Mutations in a nanobody designed against a TRAM domain

The target is the TRAM domain of tRNA-2-methylthio-N(6)-dimethylallyladenosine synthase from Cupriavidus taiwanensis.

Target sequence: QGMVGTVQRILVEGPARKDPTELHGRTENNRVVNFALPGVPQAGRDRLVGQLVDVSITQAFPHSLRGEIVV

Starting nanobody, numbered sequentially: QVQLQESGGGLVQAGGSLRLSCAASERIERFYGMGWYRQAPGKEREFVATIIGSHMKFYADSVKGRFTISRDNAKNTVYLQMNSLKPEDTAVYYCAAILRLRGEFYQYWGQGTQVTVSS

Folding the sequences together gives this model.
């Protein structure tokens, strides 16, 4: 997938479908990106909904991407 | 092996301030996140604050507006500035760091520093 290794700005939409301790959001071109916030409790994760965050794309799957918060 | 060393704890009057420091044995830019937890006697360890990446900050509701987390890459240190301290803030404060290695997250803990807030 050509997006691996890039930084994407995503709009956070809510908990990830397969792991509710993670979040998902979407790129401008409507690609789903899942990412982790280890150590952040649910209340903190909930506050990100509706926010734009930058993530580095680490993996691509047929129907989604995985990313990590840019460090 | 990641090593974390907390400092800055102590005894302070209610309404006072303290600044906790957490120095890391590795460059803190390598960590996915760093943060602070606390444990009062007879209670479970609870989340206080974390910084994910360079700018994303999260706080427990009980400390929001009073505590500020920050990181200083040049000093290789994460800070917790604690203002308007209350007796309820009395606890051992632990620094934590999250490292991403080989697709997995690993969490490391410091030994803790005691904060005691007297009335």
């Amino acid at each position: 997938q050509g997006m691996v290794g890039t930084v994407q700005r995503i709009l956070v939409e809510g908990p990830a479908r397969k792991d509710p301790t993670e979040l998902h959001g979407r790129t401008e071109n409507n690609r789903v990106v899942n990412f982790a916030l280890p150590g952040v409790p649910q209340a903190g994760r909930d506050r990100l909904v509706g926010q734009l965050v930058d993530v580095s794309i680490t993996q691509a799957f047929p129907h989604s991407l995985r990313g990590e918060i840019v460090v | 092996q990641v090593q974390l060393q907390e400092s800055g704890g102590g005894l302070v009057q209610a309404g006072g301030s303290l600044r906790l420091s957490c120095a890391a044995s590795e460059r803190i830019e390598r960590f996915y996140g760093m943060g602070w937890y606390r444990q009062a006697p007879g209670k479970e360890r609870e989340f206080v604050a974390t910084i994910i990446g360079s700018h994303m900050k999260f706080y427990a509701d009980s400390v929001k507006g009073r505590f500020t987390i920050s990181r200083d890459n040049a000093k290789n240190t994460v800070y917790l500035q604690m203002n308007s301290l209350k007796p309820e803030d009395t606890a051992v404060y632990y620094c934590a760091a999250i490292l991403r290695l080989r697709g997995e997250f690993y969490q490391y803990w410091g030994q803790g520093t005691q904060v005691t807030v007297s009335s």

All structures and binding outcomes below come from computed models of the complex, not from measurement.

(1) Together, G33T, G53L and F105W are predicted to make the binder far less sticky toward the target than the starting design, the first baseline. In that baseline, binder Phe105 rests on target Ala36 and Pro38, binder Gly53 grazes target Val70 and Val71, and binder Gly33 makes no stable contact. All three mutations add bulk and may crowd the interface, but the candidate cannot be placed reliably.

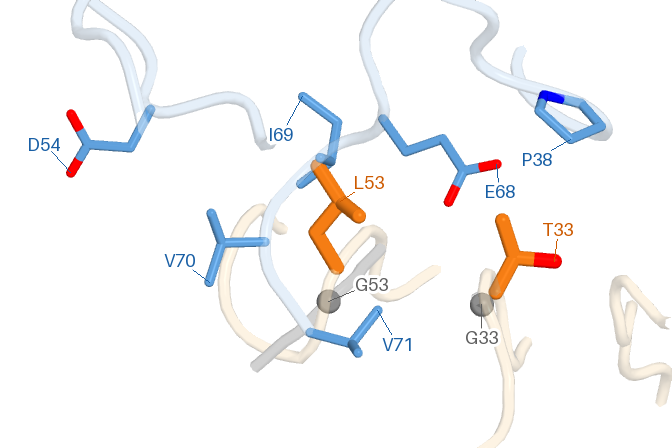
G53L and G33T, overlaid on the baseline pose near target Pro38, Val70 and Val71, with old side chains gray, new ones orange and target residues blue. Throughout, dashed lines are the polar contacts of just the one model drawn; the description keeps to bonds found in a majority of the models.

(2) Carrying F31L and R100L, the binder is expected to attach more firmly, and this candidate becomes the baseline. Binder Leu100 still lies against target Glu68 but gives up arginine's salt bridge, while binder residue 31 only brushes target Val71 before and after. The contacts do not explain the gain, though they suggest that the salt bridge is dispensable here.

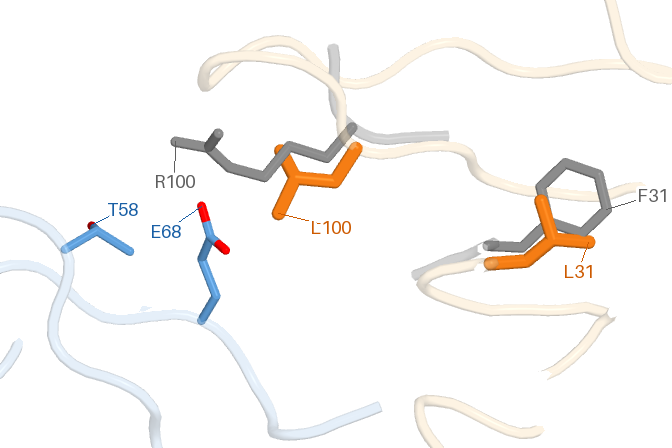
R100L and F31L, shown with target Thr58 and Glu68.

(3) With L31N and F105L, the modelled association deteriorates sharply, and no dependable complex emerges. Binder Leu31 has only marginal contact in the baseline, whereas binder Phe105 covers target Ala36 and Pro38. Aromatic rings stack well against proline, so losing the ring is a plausible cause, although L31N may contribute.

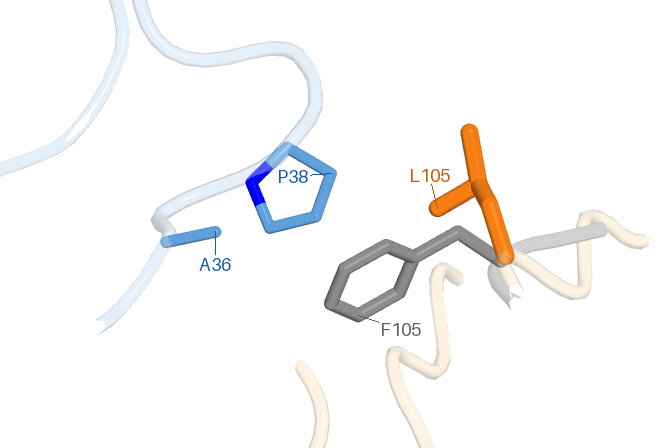
F105L beside target Ala36 and Pro38.

(4) Should Y32L and F105L be adopted, the target is predicted to be held far more weakly. In the baseline, binder Tyr32 hydrogen-bonds to the backbone of target Ala36 and Ile69 and contacts target Pro38, Glu68 and Ile69. The candidate's placement is uncertain, but its leucines remove that hydroxyl and two rings around target Pro38, probably leaving the proline poorly covered.

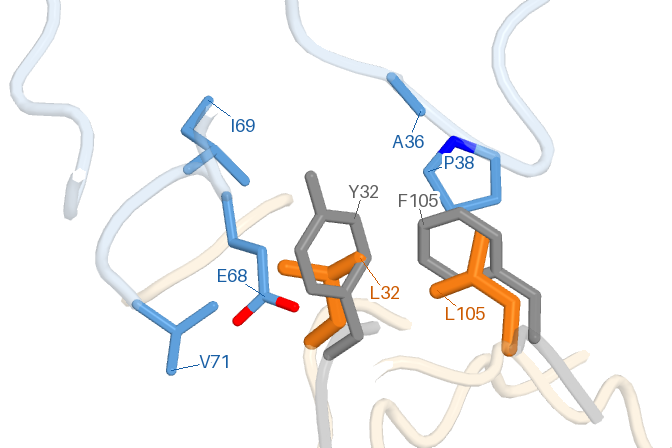
Y32L and F105L with target Ala36, Pro38, Glu68 and Ile69.

(5) Against the baseline, M56L, F58Y and L100N give far worse computed binding. Beforehand, binder Met56 meets target Leu48 and Ile69, binder Phe58 meets target Val40, Gly44 and Leu48, and binder Leu100 meets target Glu68. A branched chain or an added hydroxyl may fit the nonpolar patch around target Leu48 badly, but there is no trustworthy model to confirm this.

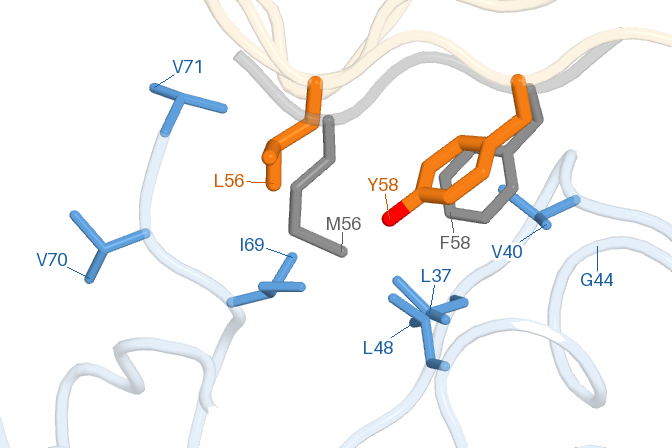
F58Y and M56L near target Val40, Gly44, Leu48 and Ile69.

(6) G33S, L100R and L101I render the binder much less adherent in the prediction. Binder Arg100 regains its salt bridge to target Glu68, binder Ser33 skims target Pro38, and binder residue 101 still makes no lasting contact. Elsewhere, binder Tyr32 loses its contact with target Glu68 and its hydrogen bond to target Ile69, and binder Ile52 parts from target Leu37. These indirect losses may outweigh the restored charge pair.

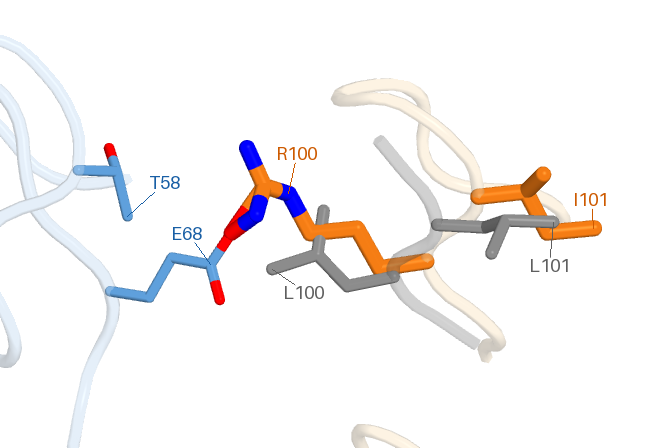
L100R and L101I with target Thr58 and Glu68.

(7) Carrying I52L and L100G, the binder is predicted to attach far less firmly. Binder Ile52 reaches target Leu37, Val40 and Ile69, but leucine, which branches farther from the backbone, keeps only Val40. Binder Gly100 has no side chain to lay against target Glu68. Thinner packing at both sites is the likely cost.

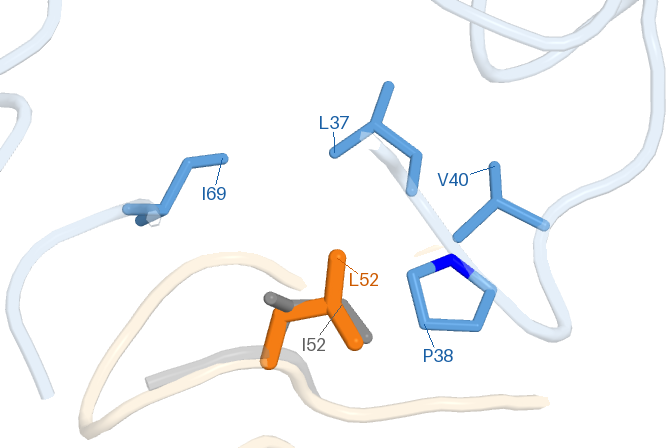
I52L among target Leu37, Pro38, Val40 and Ile69.

(8) With Y32F, I52V and F105Y, the modelled association improves, and all three mutations enter the baseline. Lacking a hydroxyl, binder Phe32 forfeits the hydrogen bonds to the target backbone and sits among nonpolar target Leu37, Pro38, Ile69 and Val71. Binder Val52 exchanges isoleucine's partners for target Val71, binder Tyr105 keeps only target Pro38, and binder Tyr37 loses its hydrogen bond to the backbone of target Gly39. A better hydrophobic fit may compensate, though no single mutation can be credited.

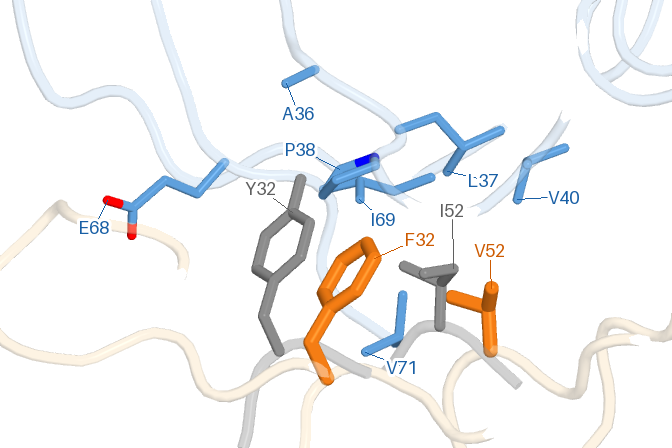
Y32F and I52V with target Leu37, Pro38, Ile69 and Val71.

(9) If F32M and Y59D are adopted, the expected hold on the target is far weaker, and the binder's position becomes ill defined. Flexible methionine may substitute poorly for the flat ring of binder Phe32. Binder Tyr59 lies at the fringe of target Arg47, and any attraction that aspartate offers there appears insufficient.

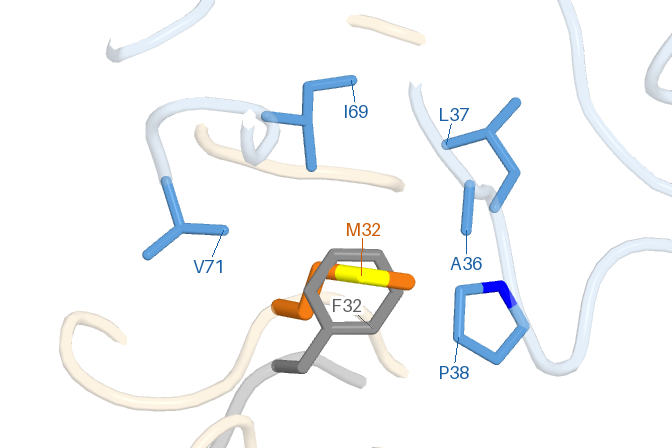
F32M near target Leu37, Pro38, Ile69 and Val71.

(10) Relative to the baseline, L100R and E104G leave computed binding about the same and are not retained. Binder Arg100 keeps the contact with target Glu68 and adds a salt bridge to it, plus a hydrogen bond to the backbone of target Ile69. Binder residue 104 has no steady partner in either form. The cost of stripping water from arginine, or a more flexible loop, might offset the new bonds.

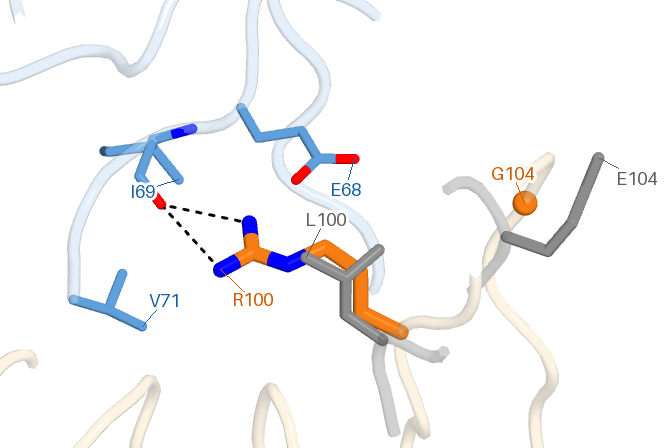
L100R and E104G with target Glu68, Ile69 and Val71.

(11) F32Y and Y105W make the binder far less sticky in the model. Binder Tyr32 now hydrogen-bonds to the backbone of target Pro38 but no longer reaches target Ile69, and binder Val52 separates from target Val71. Binder Trp105 stays on target Pro38. The hydroxyl, the larger ring or both may push the binder out of its hydrophobic fit.

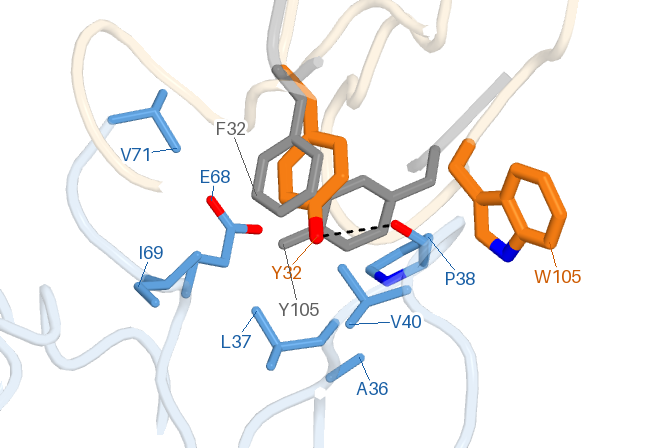
F32Y and Y105W around target Leu37, Pro38, Ile69 and Val71.

(12) Carrying G33S and L100R, the binder is predicted to attach more firmly, giving a new baseline. Binder Arg100 again bonds to target Glu68 and the Ile69 backbone, binder Ser33 lightly meets target Pro38, and binder Phe32 loses target Leu37. The same pair fares badly in candidate 6, alongside L101I and before the mutations of candidate 8, so its value appears to depend on the surrounding residues.

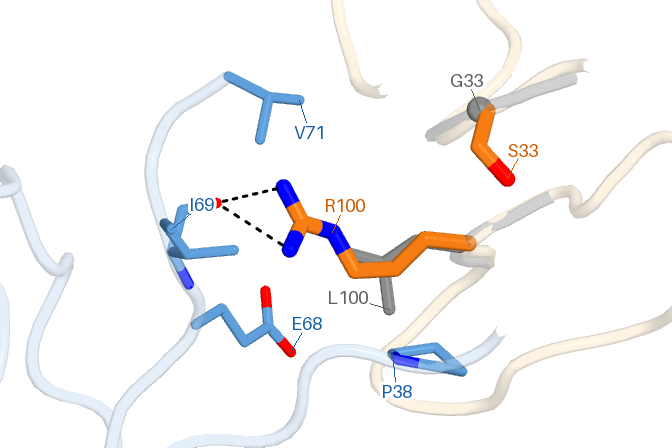
L100R and G33S with target Pro38, Glu68 and Ile69.

(13) With G53L and Y105W, the predicted association deteriorates greatly, leaving no credible binding geometry. In the baseline, binder Gly53 just reaches target Val71, and binder Tyr105 leans on target Pro38. As in candidate 1, there may be too little room for larger residues.

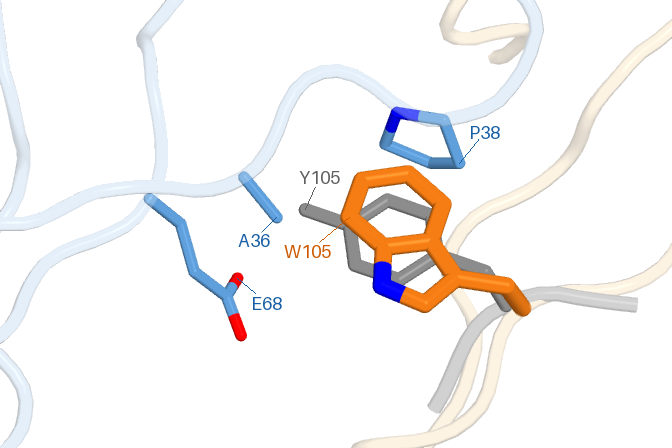
Y105W beside target Ala36, Pro38 and Glu68.

(14) Should G53E and G103R be adopted, the target is expected to be held much more loosely. Where the glycines make only glancing contact, binder Glu53 presses on target Val70 and Val71, and binder Arg103 contacts target Thr58 and hydrogen-bonds to its backbone. Binder Phe32 regains target Leu37, and binder Tyr37 its bond to target Gly39. However, binder Phe32 and Val52 both lose target Val71, and binder Met56 loses target Leu48. The new contacts seem a poor exchange, particularly with a charge set against valines.

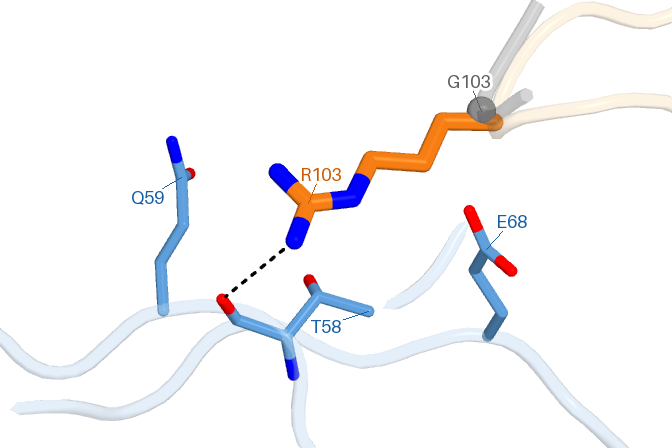
G103R near target Thr58, Gln59 and Glu68.

(15) Compared with the baseline, F32M, F58L and Y59R yield far worse computed binding, without a well-defined complex. The binder loses the Phe32 ring from target Pro38, Ile69 and Val71, and the Phe58 ring from target Val40, Gly44 and Leu48. Either loss could matter, and binder Arg59 may also repel target Arg47.

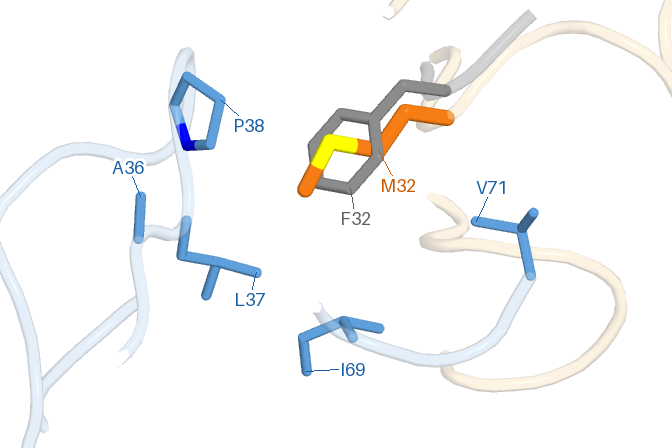
F32M with target Pro38, Ile69 and Val71.

(16) V52L, G53L and Y105W are predicted to render the binder far less adherent. Binder residues 52 and 53 both grow next to target Val71, as does binder residue 105 over target Pro38. Crowding would be consistent with earlier candidates, although the new contacts cannot be reliably assigned.

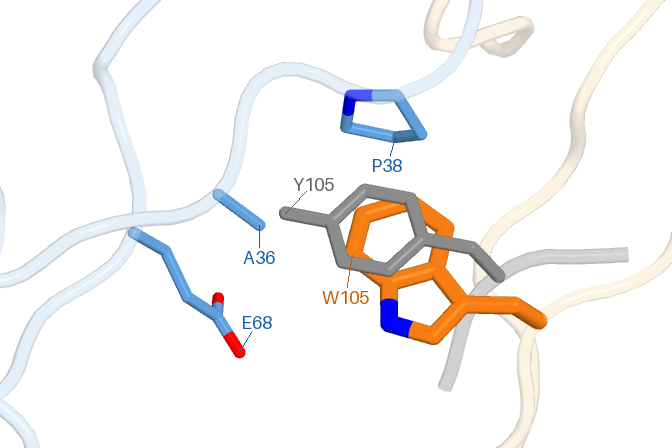
Y105W overlaid on the baseline pose, with target Ala36, Pro38 and Glu68.

The best design is candidate 12, which has a confidently modelled interface and far better predicted binding than the start. It carries F31L, Y32F, G33S, I52V and F105Y, with the original Arg100 restored.

Final sequence: QVQLQESGGGLVQAGGSLRLSCAASERIERLFSMGWYRQAPGKEREFVATIVGSHMKFYADSVKGRFTISRDNAKNTVYLQMNSLKPEDTAVYYCAAILRLRGEYYQYWGQGTQVTVSS

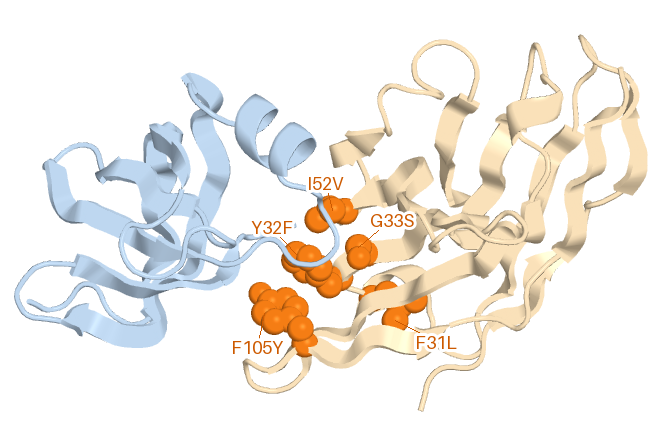
The final complex, with the target pale blue, the binder pale orange and side chains that differ from the start as orange spheres.

The predictions favor a close, mostly hydrophobic fit to the target's Pro38 loop and the surface formed by its Leu48, Ile69 and Val71. Because every candidate combines mutations, preferences at single positions are inferences. Target Pro38 is best enclosed by binder Ile98 and single aromatic rings at binder positions 32 and 105, with Phe32 also reaching target Ile69 and Val71. Binder position 52 suits a β-branched residue, valine in the best design. Binder Met56 and Phe58 cover the patch around target Leu48, and binder Phe47 covers target Pro41. Binder Arg100, favored in company with Ser33, engages target Glu68 and the Ile69 backbone, although leucine also serves.

The predictions disfavor candidates with leucine or methionine at binder position 32, leucine or tryptophan at 105, leucine at 52, glycine or asparagine at 100, or any of the tested replacements for Gly53, Phe58 and Tyr59. They also give little reward to new polar bonds that come at the expense of several existing packing contacts.